User: Here are a peptidase inhibitor family I36 protein from Sphaerisporangium and an antibody Fv designed against it.

Target: MSARRLTQALTAALITGAAVLTVTPANAMAPDDCAPGKICAWSEMFYRGKMAVLPAGAGCVNTEFPVYSMYNTYGTPGIPAVALMYTGRNCTGTLLFNVGPKERYPAFPAPALSAMLAW

Starting design: VH: QVQLVQSGAEVKKPGASVKVSCRASGYNFIIRSISWVRQAPGQGLEWMGWILAVIDKADYSQKLQGRVTMTTDTSTNTVYMELRTLQSDDTAVYYCARFAGGDDDDDDDYGLDVWGQGTTVTVSS VL: DVVMTQSPLSLPVTLGQPASISCRSSQSLLDDNGIIYLNWFQQGPGQSPRRLIYKASNRASGVPDRFSGSGSGTDFTLKISRVEAEDVGVYYCMQSLYSPITFGGGTKVEIK

Modelled complex:
């Protein structure tokens, strides 16, 4: 059961680009490391590197490291738990993504340094 | 302490509109969505929709789409719900209610944790 | 829309005795991540709803431990281990997994 689900998640994350030479059959890290009900952020693309949990509903927080990938496990579409990811600290700079429930972003085009966490 | 305080009772004729206010205090208003829920006399609870100020977005039940508008005034931490083209079956108590959110170890709470006192709207000819 | 069906519709109880209320949803409220989107509320006479239980089994802050919730998927139960006078009112279940958010029809608890 779990191995089959990991395989499906990994194959769906075949992204051309920076990971081509290092990609194996399990190339895209499954975001299973992100516990259910959490908004998770990674220091590297494809859910790699350091992971942090972003506290849902906490307002503006500065990320502990530059963020390059995310998975929001909150809710379903139509429920208002979101993370707005910004290139600057203190929710300044460019808004990169509005990361809503069940959304995965395996590769940010620029690092995010802060998040506006709403619910 | 978190509070939602609503405007007073309204009496309307069919075809009119009503605008009910809900003033929030004791928490960060812009990052917590507010739902509106109504209750007809002797009936159960009916969800109408929600609004979230930080993204300037509202989502309405399909049943009420086109007749309801929700707005915020962030300078006063107030949500407004306007229901247009009133009919007698819109007679109800209207509640605002806040979506819960995590600030502790258990932050996957998707319920309505704080409710306003209710606003009675009566639609009669 | 997800239909939430409660039973019984009316529940007369004796003070100090247990009470049990059932809620069934037309679709599973357990998502792929193990989250259960089921809440219970109590509405006393002339009052706003008050939340009792979230995520099917977690008591909200300030709710006495005589209240407990259980269930997963489509079948849920609220129990009151020893009914007190203040427990009168109408109890509602609510699902928040699917839009629109929907409530059960209510269970009126009254002291006989």
């Amino acid at each position: 059961m779990s191995a089959r689900r990991l395989t499906q998640a990994l194959t769906a994350a075949l992204i051309t680009g920076a990971a081509v030479l290092t990609v194996t059959p399990a190339n895209a890290m499954a975001p299973d490391d992100c516990a259910p009900g959490k908004i998770c952020a990674w220091s590297e693309m494809f859910y790699r590197g350091k992971m942090a949990v972003l506290p849902a509903g906490a307002g503006c927080v500065n990320t502990e490291f530059p963020v390059y990938s995310m998975y929001n496990t909150y809710g379903t579409p139509g429920i208002p738990a979101v993370a707005l990811m910004y290139t600057g600290r203190n929710c300044t700079g460019t808004l990169l993504f509005n990361v809503g429930p069940k959304e995965r972003y395996p590769a940010f085009p620029a690092p995010a340094l802060s998040a506006m966490l709403a619910w | 302490q978190v509070q939602l305080v609503q405007s007073g009772a309204e009496v309307k004729k069919p075809g009119a509109s009503v605008k009910v206010s809900c003033r929030a205090s004791g928490y960060n208003f812009i990052i917590r969505s507010i739902s509106w829920v109504r209750q007809a006399p002797g009936q159960g609870l009916e969800w109408m929709g929600w609004i979230l100020a930080v993204i300037d977005k509202a989502d309405y039940s399909q049943k009420l789409q086109g007749r309801v508008t929700m707005t915020t005034d962030t300078s006063t931490n107030t949500v407004y719900m306007e229901l247009r083209t009133l009919q007698s079956d819109d007679t109800a108590v209207y509640y605002c209610a806040r979506f819960a959110g995590g600030d502790d170890d258990d932050d996957d709470d998707y319920g309505l944790d704080v409710w306003g006192q209710g606003t009675t709207v009566t639609v009669s000819s | 829309d997800v239909v939430m069906t409660q039973s019984p519709l009316s529940l007369p109880v004796t003070l100090g005795q247990p009470a049990s209320i059932s809620c069934r949803s037309s679709q599973s409220l357990l998502d792929d991540n193990g989250i259960i989107y089921l809440n219970w509320f109590q509405q006393g006479p002339g009052q706003s709803p008050r939340r009792l239980i979230y995520k099917a089994s977690n008591r909200a802050s300030g709710v006495p431990d005589r209240f407990s919730g259980s269930g997963s998927g489509t079948d849920f139960t609220l129990k009151i281990s020893r009914v007190e006078a203040e427990d009168v009112g109408v109890y509602y279940c609510m699902q928040s997994l699917y839009s629109p958010i929907t409530f059960g029809g209510g269970t009126k608890v009254e002291i006989k």

How does the antibody sit?

Advisor: It has no reliably predicted position on the target. All structures and outcomes here come from computation, not experiment. HC and LC mark the antibody's heavy and light chains, each numbered sequentially, and unmarked residues are the target's. Each variant is built on and compared with the working design, the best so far.

User: Is binding impaired by changing HC aspartate 109 to tryptophan, in CDR-H3?

Advisor: Yes, it is predicted to be. Neither version settles into a dependable pose, so contacts cannot say why. The change is dropped.

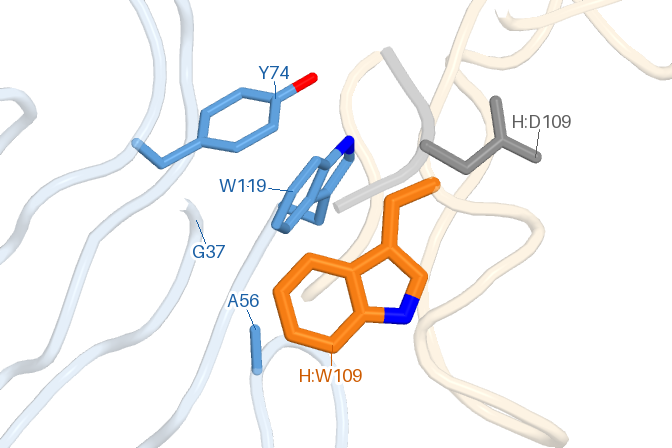
HC aspartate 109 to tryptophan with Gly37, Ala56, Tyr74 and Trp119; close-ups show old side chains gray, new ones orange and target residues blue. Each close-up shows one of several predicted models, with close polar atoms joined by dashes; a bond that most other predictions lack is treated as absent in the text.

User: What happens when that change is paired with HC serine 33 to proline, in CDR-H1?

Advisor: Predicted binding improves greatly. A defined pose emerges, with HC Pro33 against Trp119 and HC Trp109 across Tyr74, Gly75 and Ile79. Proline is the only difference from the previous variant, and its rigid, nonpolar ring plausibly suits the face of Trp119. Both changes enter the working design.

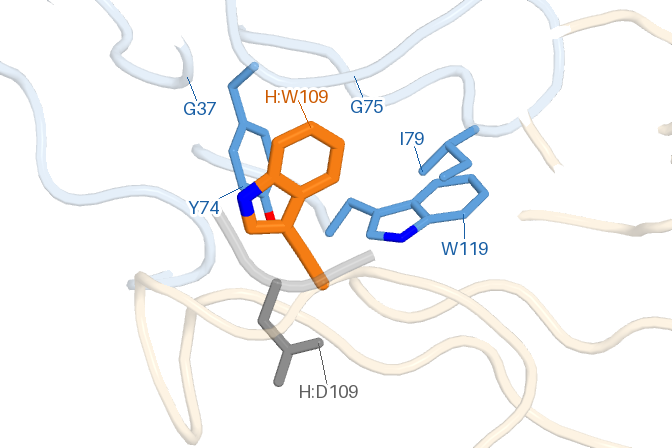
HC aspartate 109 to tryptophan with Gly37, Tyr74, Gly75, Ile79 and Trp119.

User: After HC glycine 102 to alanine, in CDR-H3, does it bind more or less avidly?

Advisor: Apparently neither; predicted binding is about level. The backbone hydrogen bond to Tyr74 persists, and the added methyl meets Ala56 and Tyr74 without evident benefit. Glycine stays.

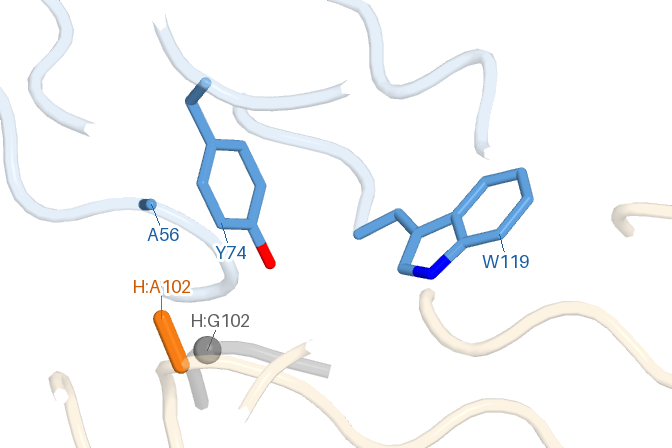
HC glycine 102 to alanine with Ala56, Tyr74 and Trp119.

User: How do HC phenylalanine 99 to tyrosine and HC tryptophan 109 to aspartate, both in CDR-H3, alter the interaction?

Advisor: The modelled interaction is greatly diminished. HC Tyr99 keeps the contact with Trp119 and adds Ile79, but HC Asp109 abandons the Tyr74 patch, and HC Gly102 loses its hydrogen bond. This variant alone cannot apportion the blame. Neither change is kept.

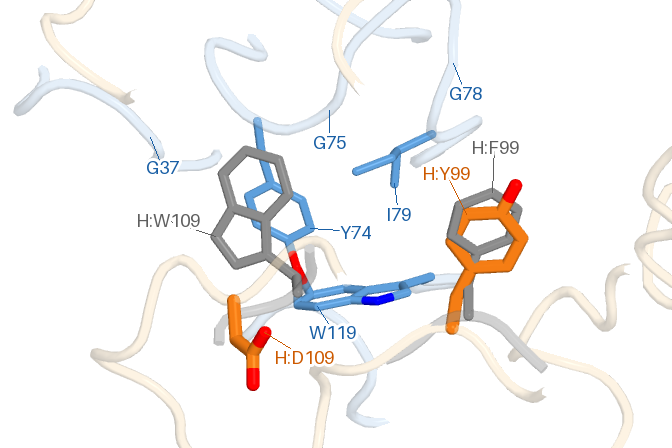
HC tryptophan 109 to aspartate and HC phenylalanine 99 to tyrosine with Gly37, Tyr74, Gly75, Gly78, Ile79 and Trp119.

User: Is HC tryptophan 109 to aspartate by itself going to bind worse?

Advisor: Yes, worse in the prediction. Aspartate only grazes Trp119, and a small charged group seems a poor replacement for a broad ring over Tyr74, Gly75 and Ile79. The drop is smaller than before, suggesting that HC Tyr99 added to that loss. Tryptophan stays.

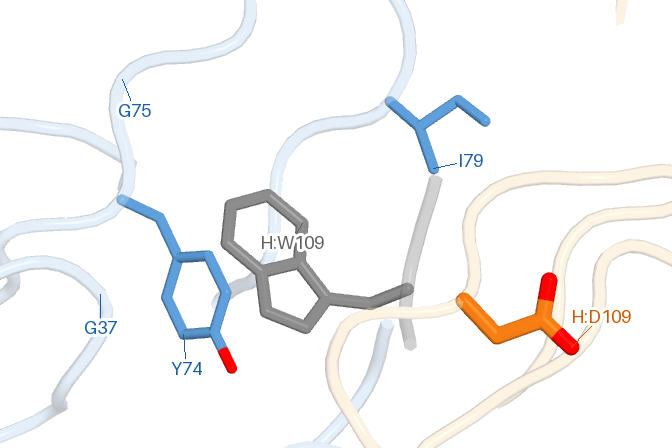
HC tryptophan 109 to aspartate with Gly37, Tyr74, Gly75 and Ile79.

User: Describe the change in predicted affinity from LC leucine 97 to glutamate, in CDR-L3.

Advisor: Predicted affinity rises sharply. Both residues hydrogen-bond through their backbone to Thr76 and Gly78, and glutamate actually gives up leucine's packing against Thr76, so the contacts do not explain the gain. LC Glu97 joins the working design.

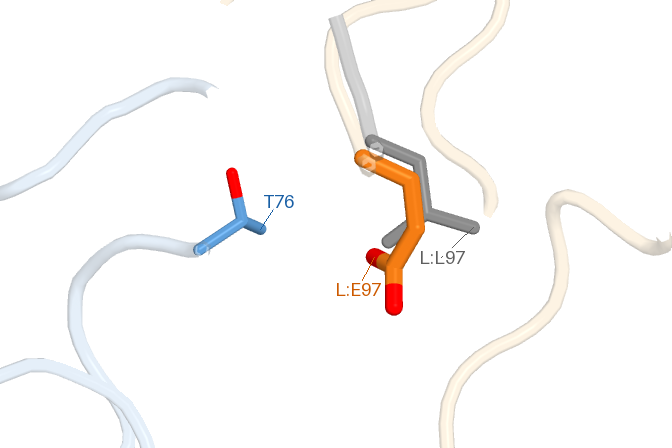
LC leucine 97 to glutamate with Thr76.

User: Is binding impaired by combining HC glycine 102 to alanine, HC tyrosine 110 to leucine and LC aspartate 32 to glutamate?

Advisor: Yes, severely, according to the prediction. LC Glu32, in CDR-L1, gains a salt bridge to Arg104, but HC Trp50 slips off Trp119 and HC Trp109 off Ile79. HC Tyr110 hardly met the target, and neither does leucine, so any harm there may come through the shape of CDR-H3. Nothing is kept.

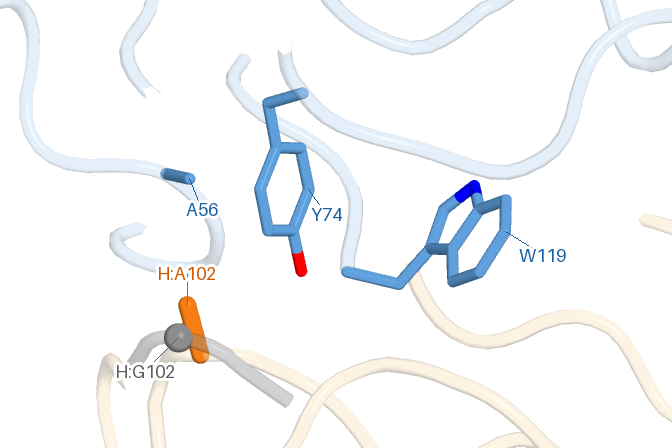
HC glycine 102 to alanine with Ala56, Tyr74 and Trp119.

User: What happens with HC isoleucine 34 to valine, HC tryptophan 109 to aspartate and LC glutamate 97 to leucine?

Advisor: Predicted binding deteriorates badly. HC Asp109 has no lasting contact, and LC Leu97 rests on Thr76 without the backbone bonds. Undoing two earlier gains probably accounts for this, while HC position 34, in CDR-H1, stays off the target either way. The working design stands.

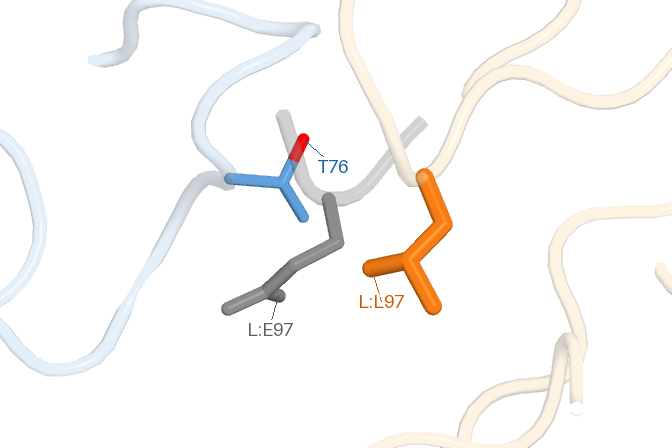
LC glutamate 97 to leucine with Thr76.

User: After HC glycine 101 to asparagine, HC glycine 102 to alanine and LC aspartate 32 to glutamate, does it bind more or less avidly?

Advisor: More avidly, the prediction suggests. Where glycine only brushed the target, HC Asn101 hydrogen-bonds to the Gly57 backbone and lies against Trp119. HC Ala102 fits against Ala56 and Tyr74. LC Glu32, longer than the unengaged aspartate, reaches Tyr71 with a hydrogen bond and Arg104 with a salt bridge. No one change can claim the credit, and all three are carried forward.

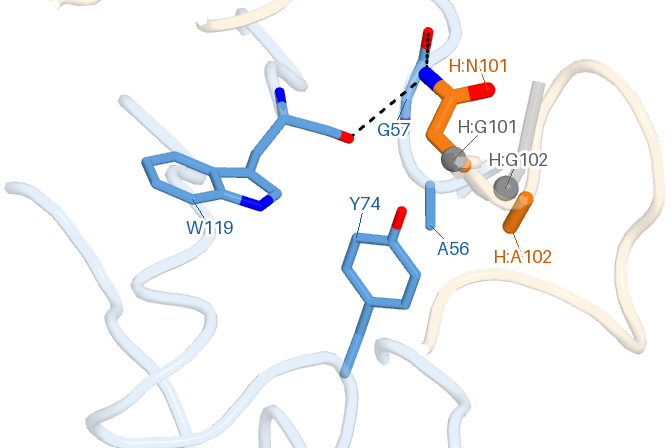
HC glycine 102 to alanine and HC glycine 101 to asparagine with Ala56, Gly57, Tyr74 and Trp119.

User: How do HC leucine 52 to tyrosine, in CDR-H2, and LC tyrosine 37 to serine, in CDR-L1, alter the interaction?

Advisor: The computed interaction is much diminished. HC Tyr52 engages Val82, Ala118 and Trp119, which leucine only skimmed. However, LC Ser37 loses the ring's packing on Thr76, and nearby LC Asn33 loses its hydrogen bonds to Tyr71 and Lys102. Those losses may outweigh the gains. Both changes are discarded.

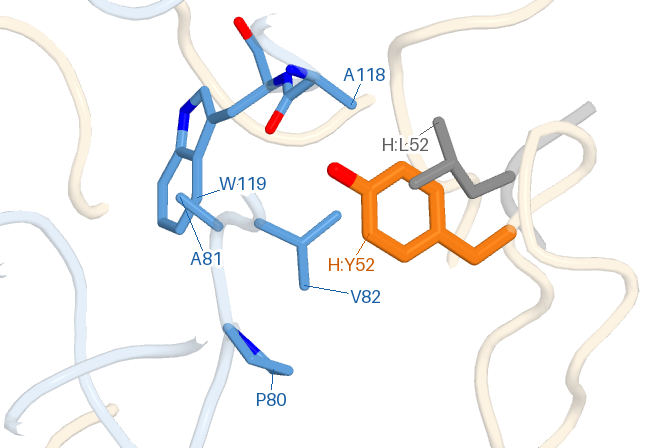
HC leucine 52 to tyrosine with Pro80, Ala81, Val82, Ala118 and Trp119.

User: Is a variant with HC valine 54 to phenylalanine, LC tyrosine 37 to methionine and LC serine 96 to leucine going to bind worse?

Advisor: Yes, far worse in the model. Each position keeps its contacts: HC Phe54 with Met116, now also Leu84; LC Met37 with Thr76; LC Leu96 with Thr76 and Ile79. Yet HC Trp50 leaves Trp119 and HC Ile55 leaves Val82, so the added bulk may shift the fit. None is adopted.

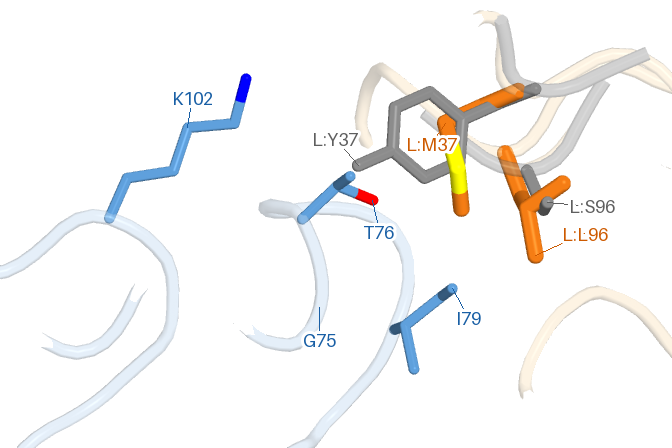
LC serine 96 to leucine and LC tyrosine 37 to methionine with Gly75, Thr76, Ile79 and Lys102.

User: Describe the effect of HC tryptophan 109 to tyrosine, LC aspartate 31 to asparagine and LC glutamate 97 to aspartate.

Advisor: Predicted affinity falls steeply. HC Tyr109 fails to hold the Tyr74 patch, neutral LC Asn31 forfeits a salt bridge to Lys102, and LC Asp97 loses the backbone bonds to Thr76 and Gly78. The changes look conservative, but any could be responsible, and none is retained.

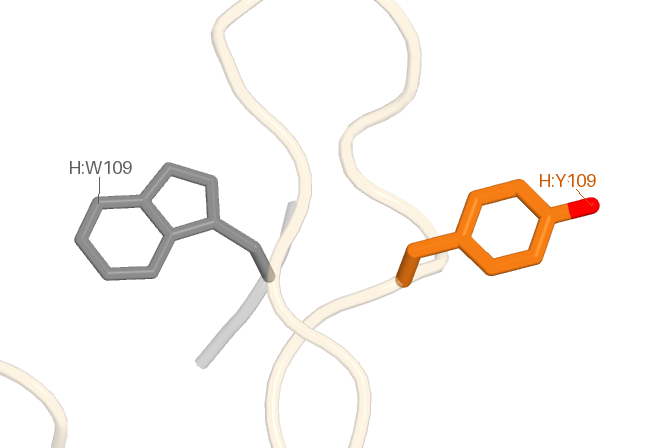
HC tryptophan 109 to tyrosine, with the old binder laid onto the new pose and no target residue near enough to draw.

User: Is binding impaired by HC proline 33 to alanine?

Advisor: Yes, heavily, by prediction. Proline sat against Trp119, and with alanine the antibody has no trustworthy pose. As with the original serine, a small side chain apparently cannot supply the ring's packing or backbone restraint. Proline stays.

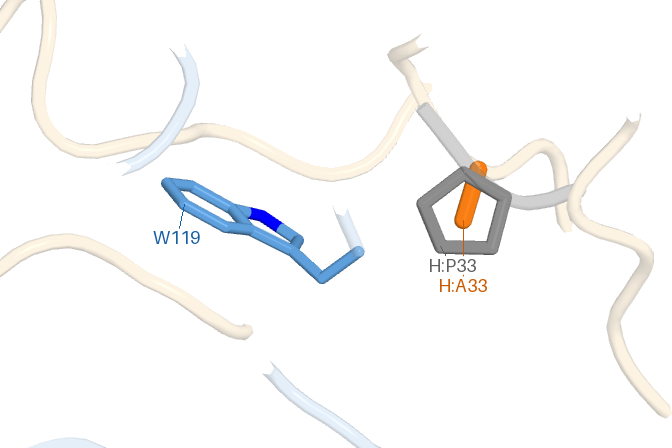
HC proline 33 to alanine with Trp119.

User: What happens when the antibody carries LC serine 99 to tyrosine, in CDR-L3?

Advisor: Predicted binding deteriorates sharply, and the pose becomes uncertain. Serine lies against Pro77, where there may be no room for an aromatic ring. Serine remains.

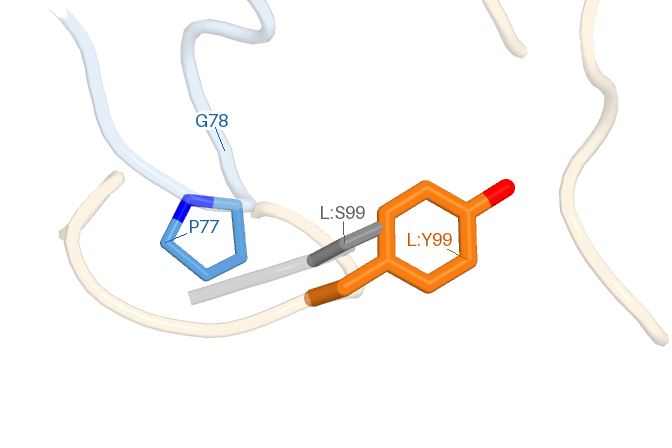
LC serine 99 to tyrosine, laid onto the earlier design's pose, with Pro77 and Gly78.

User: After HC asparagine 101 to leucine, HC alanine 102 to glycine and HC tyrosine 110 to aspartate, does it bind more or less avidly?

Advisor: Much less avidly, as modelled. HC Leu101 cannot make asparagine's side-chain hydrogen bond and loses both Gly57 and Trp119, while HC Gly102 only grazes Tyr74. HC Asp110 meets Ile79, but HC Phe99 loses it. CDR-H3 seems to loosen overall, and the changes are set aside.

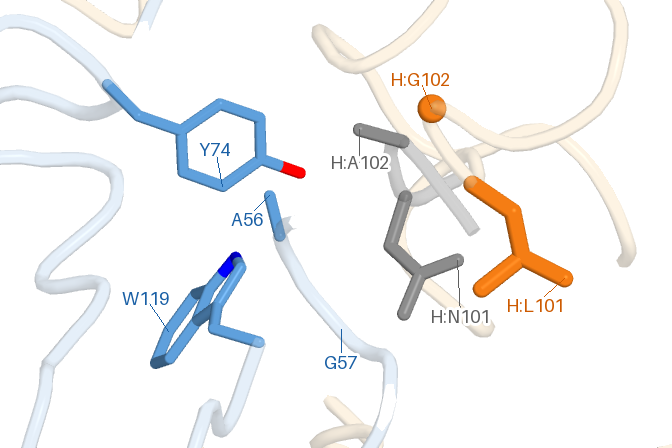
HC asparagine 101 to leucine and HC alanine 102 to glycine with Ala56, Gly57, Tyr74 and Trp119.

User: How do HC leucine 52 to methionine, HC isoleucine 55 to methionine and LC tyrosine 37 to phenylalanine alter the interaction?

Advisor: The predicted interaction is diminished. HC Met52 settles against Ala118 and Trp119, HC Met55 extends from Val82 to Leu84, and LC Phe37 adds Ile79 to Thr76. Packing expands, so the contacts leave the loss unexplained. The working design is unchanged.

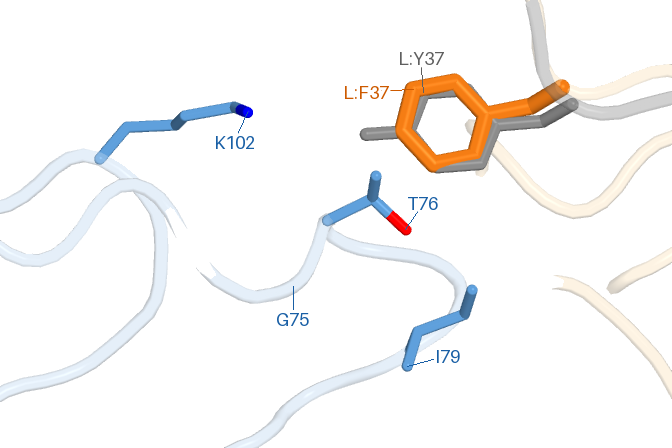
LC tyrosine 37 to phenylalanine with Gly75, Thr76, Ile79 and Lys102.

User: Is a variant with HC tryptophan 109 to phenylalanine and LC aspartate 31 to serine going to bind worse?

Advisor: Yes, much worse in the prediction. HC Phe109 loses Tyr74, Gly75 and Ile79, LC Ser31 loses the Lys102 salt bridge, and HC Asn101 disengages. A smaller ring and a missing charge again appear costly together, though their effects are not separated. Neither is kept.

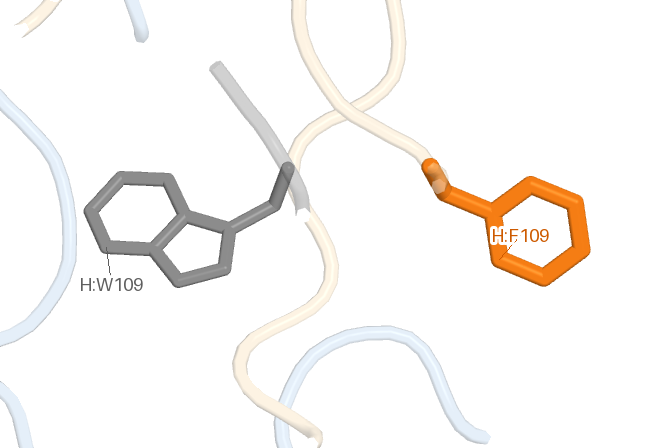
HC tryptophan 109 to phenylalanine, with the old binder laid onto the new pose and no target residue near enough to draw.

User: Which design is best overall?

Advisor: The one carrying HC Pro33, HC Asn101, HC Ala102, HC Trp109, LC Glu32 and LC Glu97. It has a confidently modelled interface and is predicted to bind far better than the start.

Final design: VH: QVQLVQSGAEVKKPGASVKVSCRASGYNFIIRPISWVRQAPGQGLEWMGWILAVIDKADYSQKLQGRVTMTTDTSTNTVYMELRTLQSDDTAVYYCARFANADDDDDDWYGLDVWGQGTTVTVSS VL: DVVMTQSPLSLPVTLGQPASISCRSSQSLLDENGIIYLNWFQQGPGQSPRRLIYKASNRASGVPDRFSGSGSGTDFTLKISRVEAEDVGVYYCMQSEYSPITFGGGTKVEIK

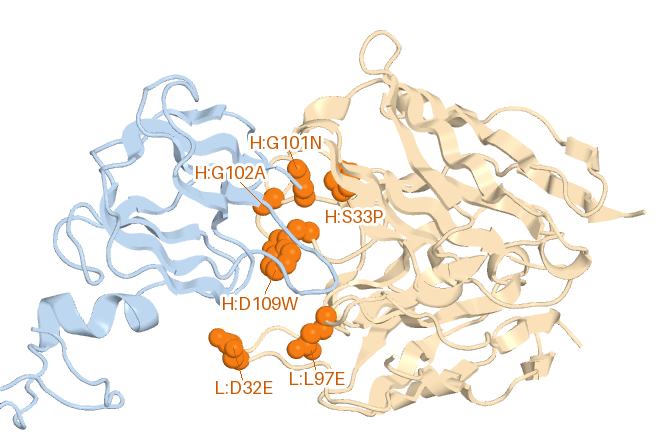
The final complex, with the target pale blue, the binder pale orange and side chains that differ from the start as orange spheres.

User: What does this target want from a binder?

Advisor: The predictions favor rings around Trp119, notably HC Pro33, supported by HC Trp50 and HC Phe99. Along the loop from Tyr74 to Ile79, they favor tryptophan at HC 109, a small serine at LC 99 and glutamate at LC 97, whose advantage remains unexplained.

Less certainly, because these changes came in groups, they favor a hydrogen-bonding asparagine at HC 101 near Gly57, tyrosine at LC 37 against Thr76, and acids at LC 31 and LC 32 facing Lys102 and Arg104. HC Asp106 likewise pairs with Lys38, though it was never varied.

They argue against removing the proline, shrinking HC Trp109 or placing a bulky ring beside Pro77. Variants that replace HC Tyr110 or enlarge the CDR-H2 side chains facing Val82, Leu84 and Met116 also fare worse, always alongside other changes, so extra contact alone is no reason to expect tighter binding.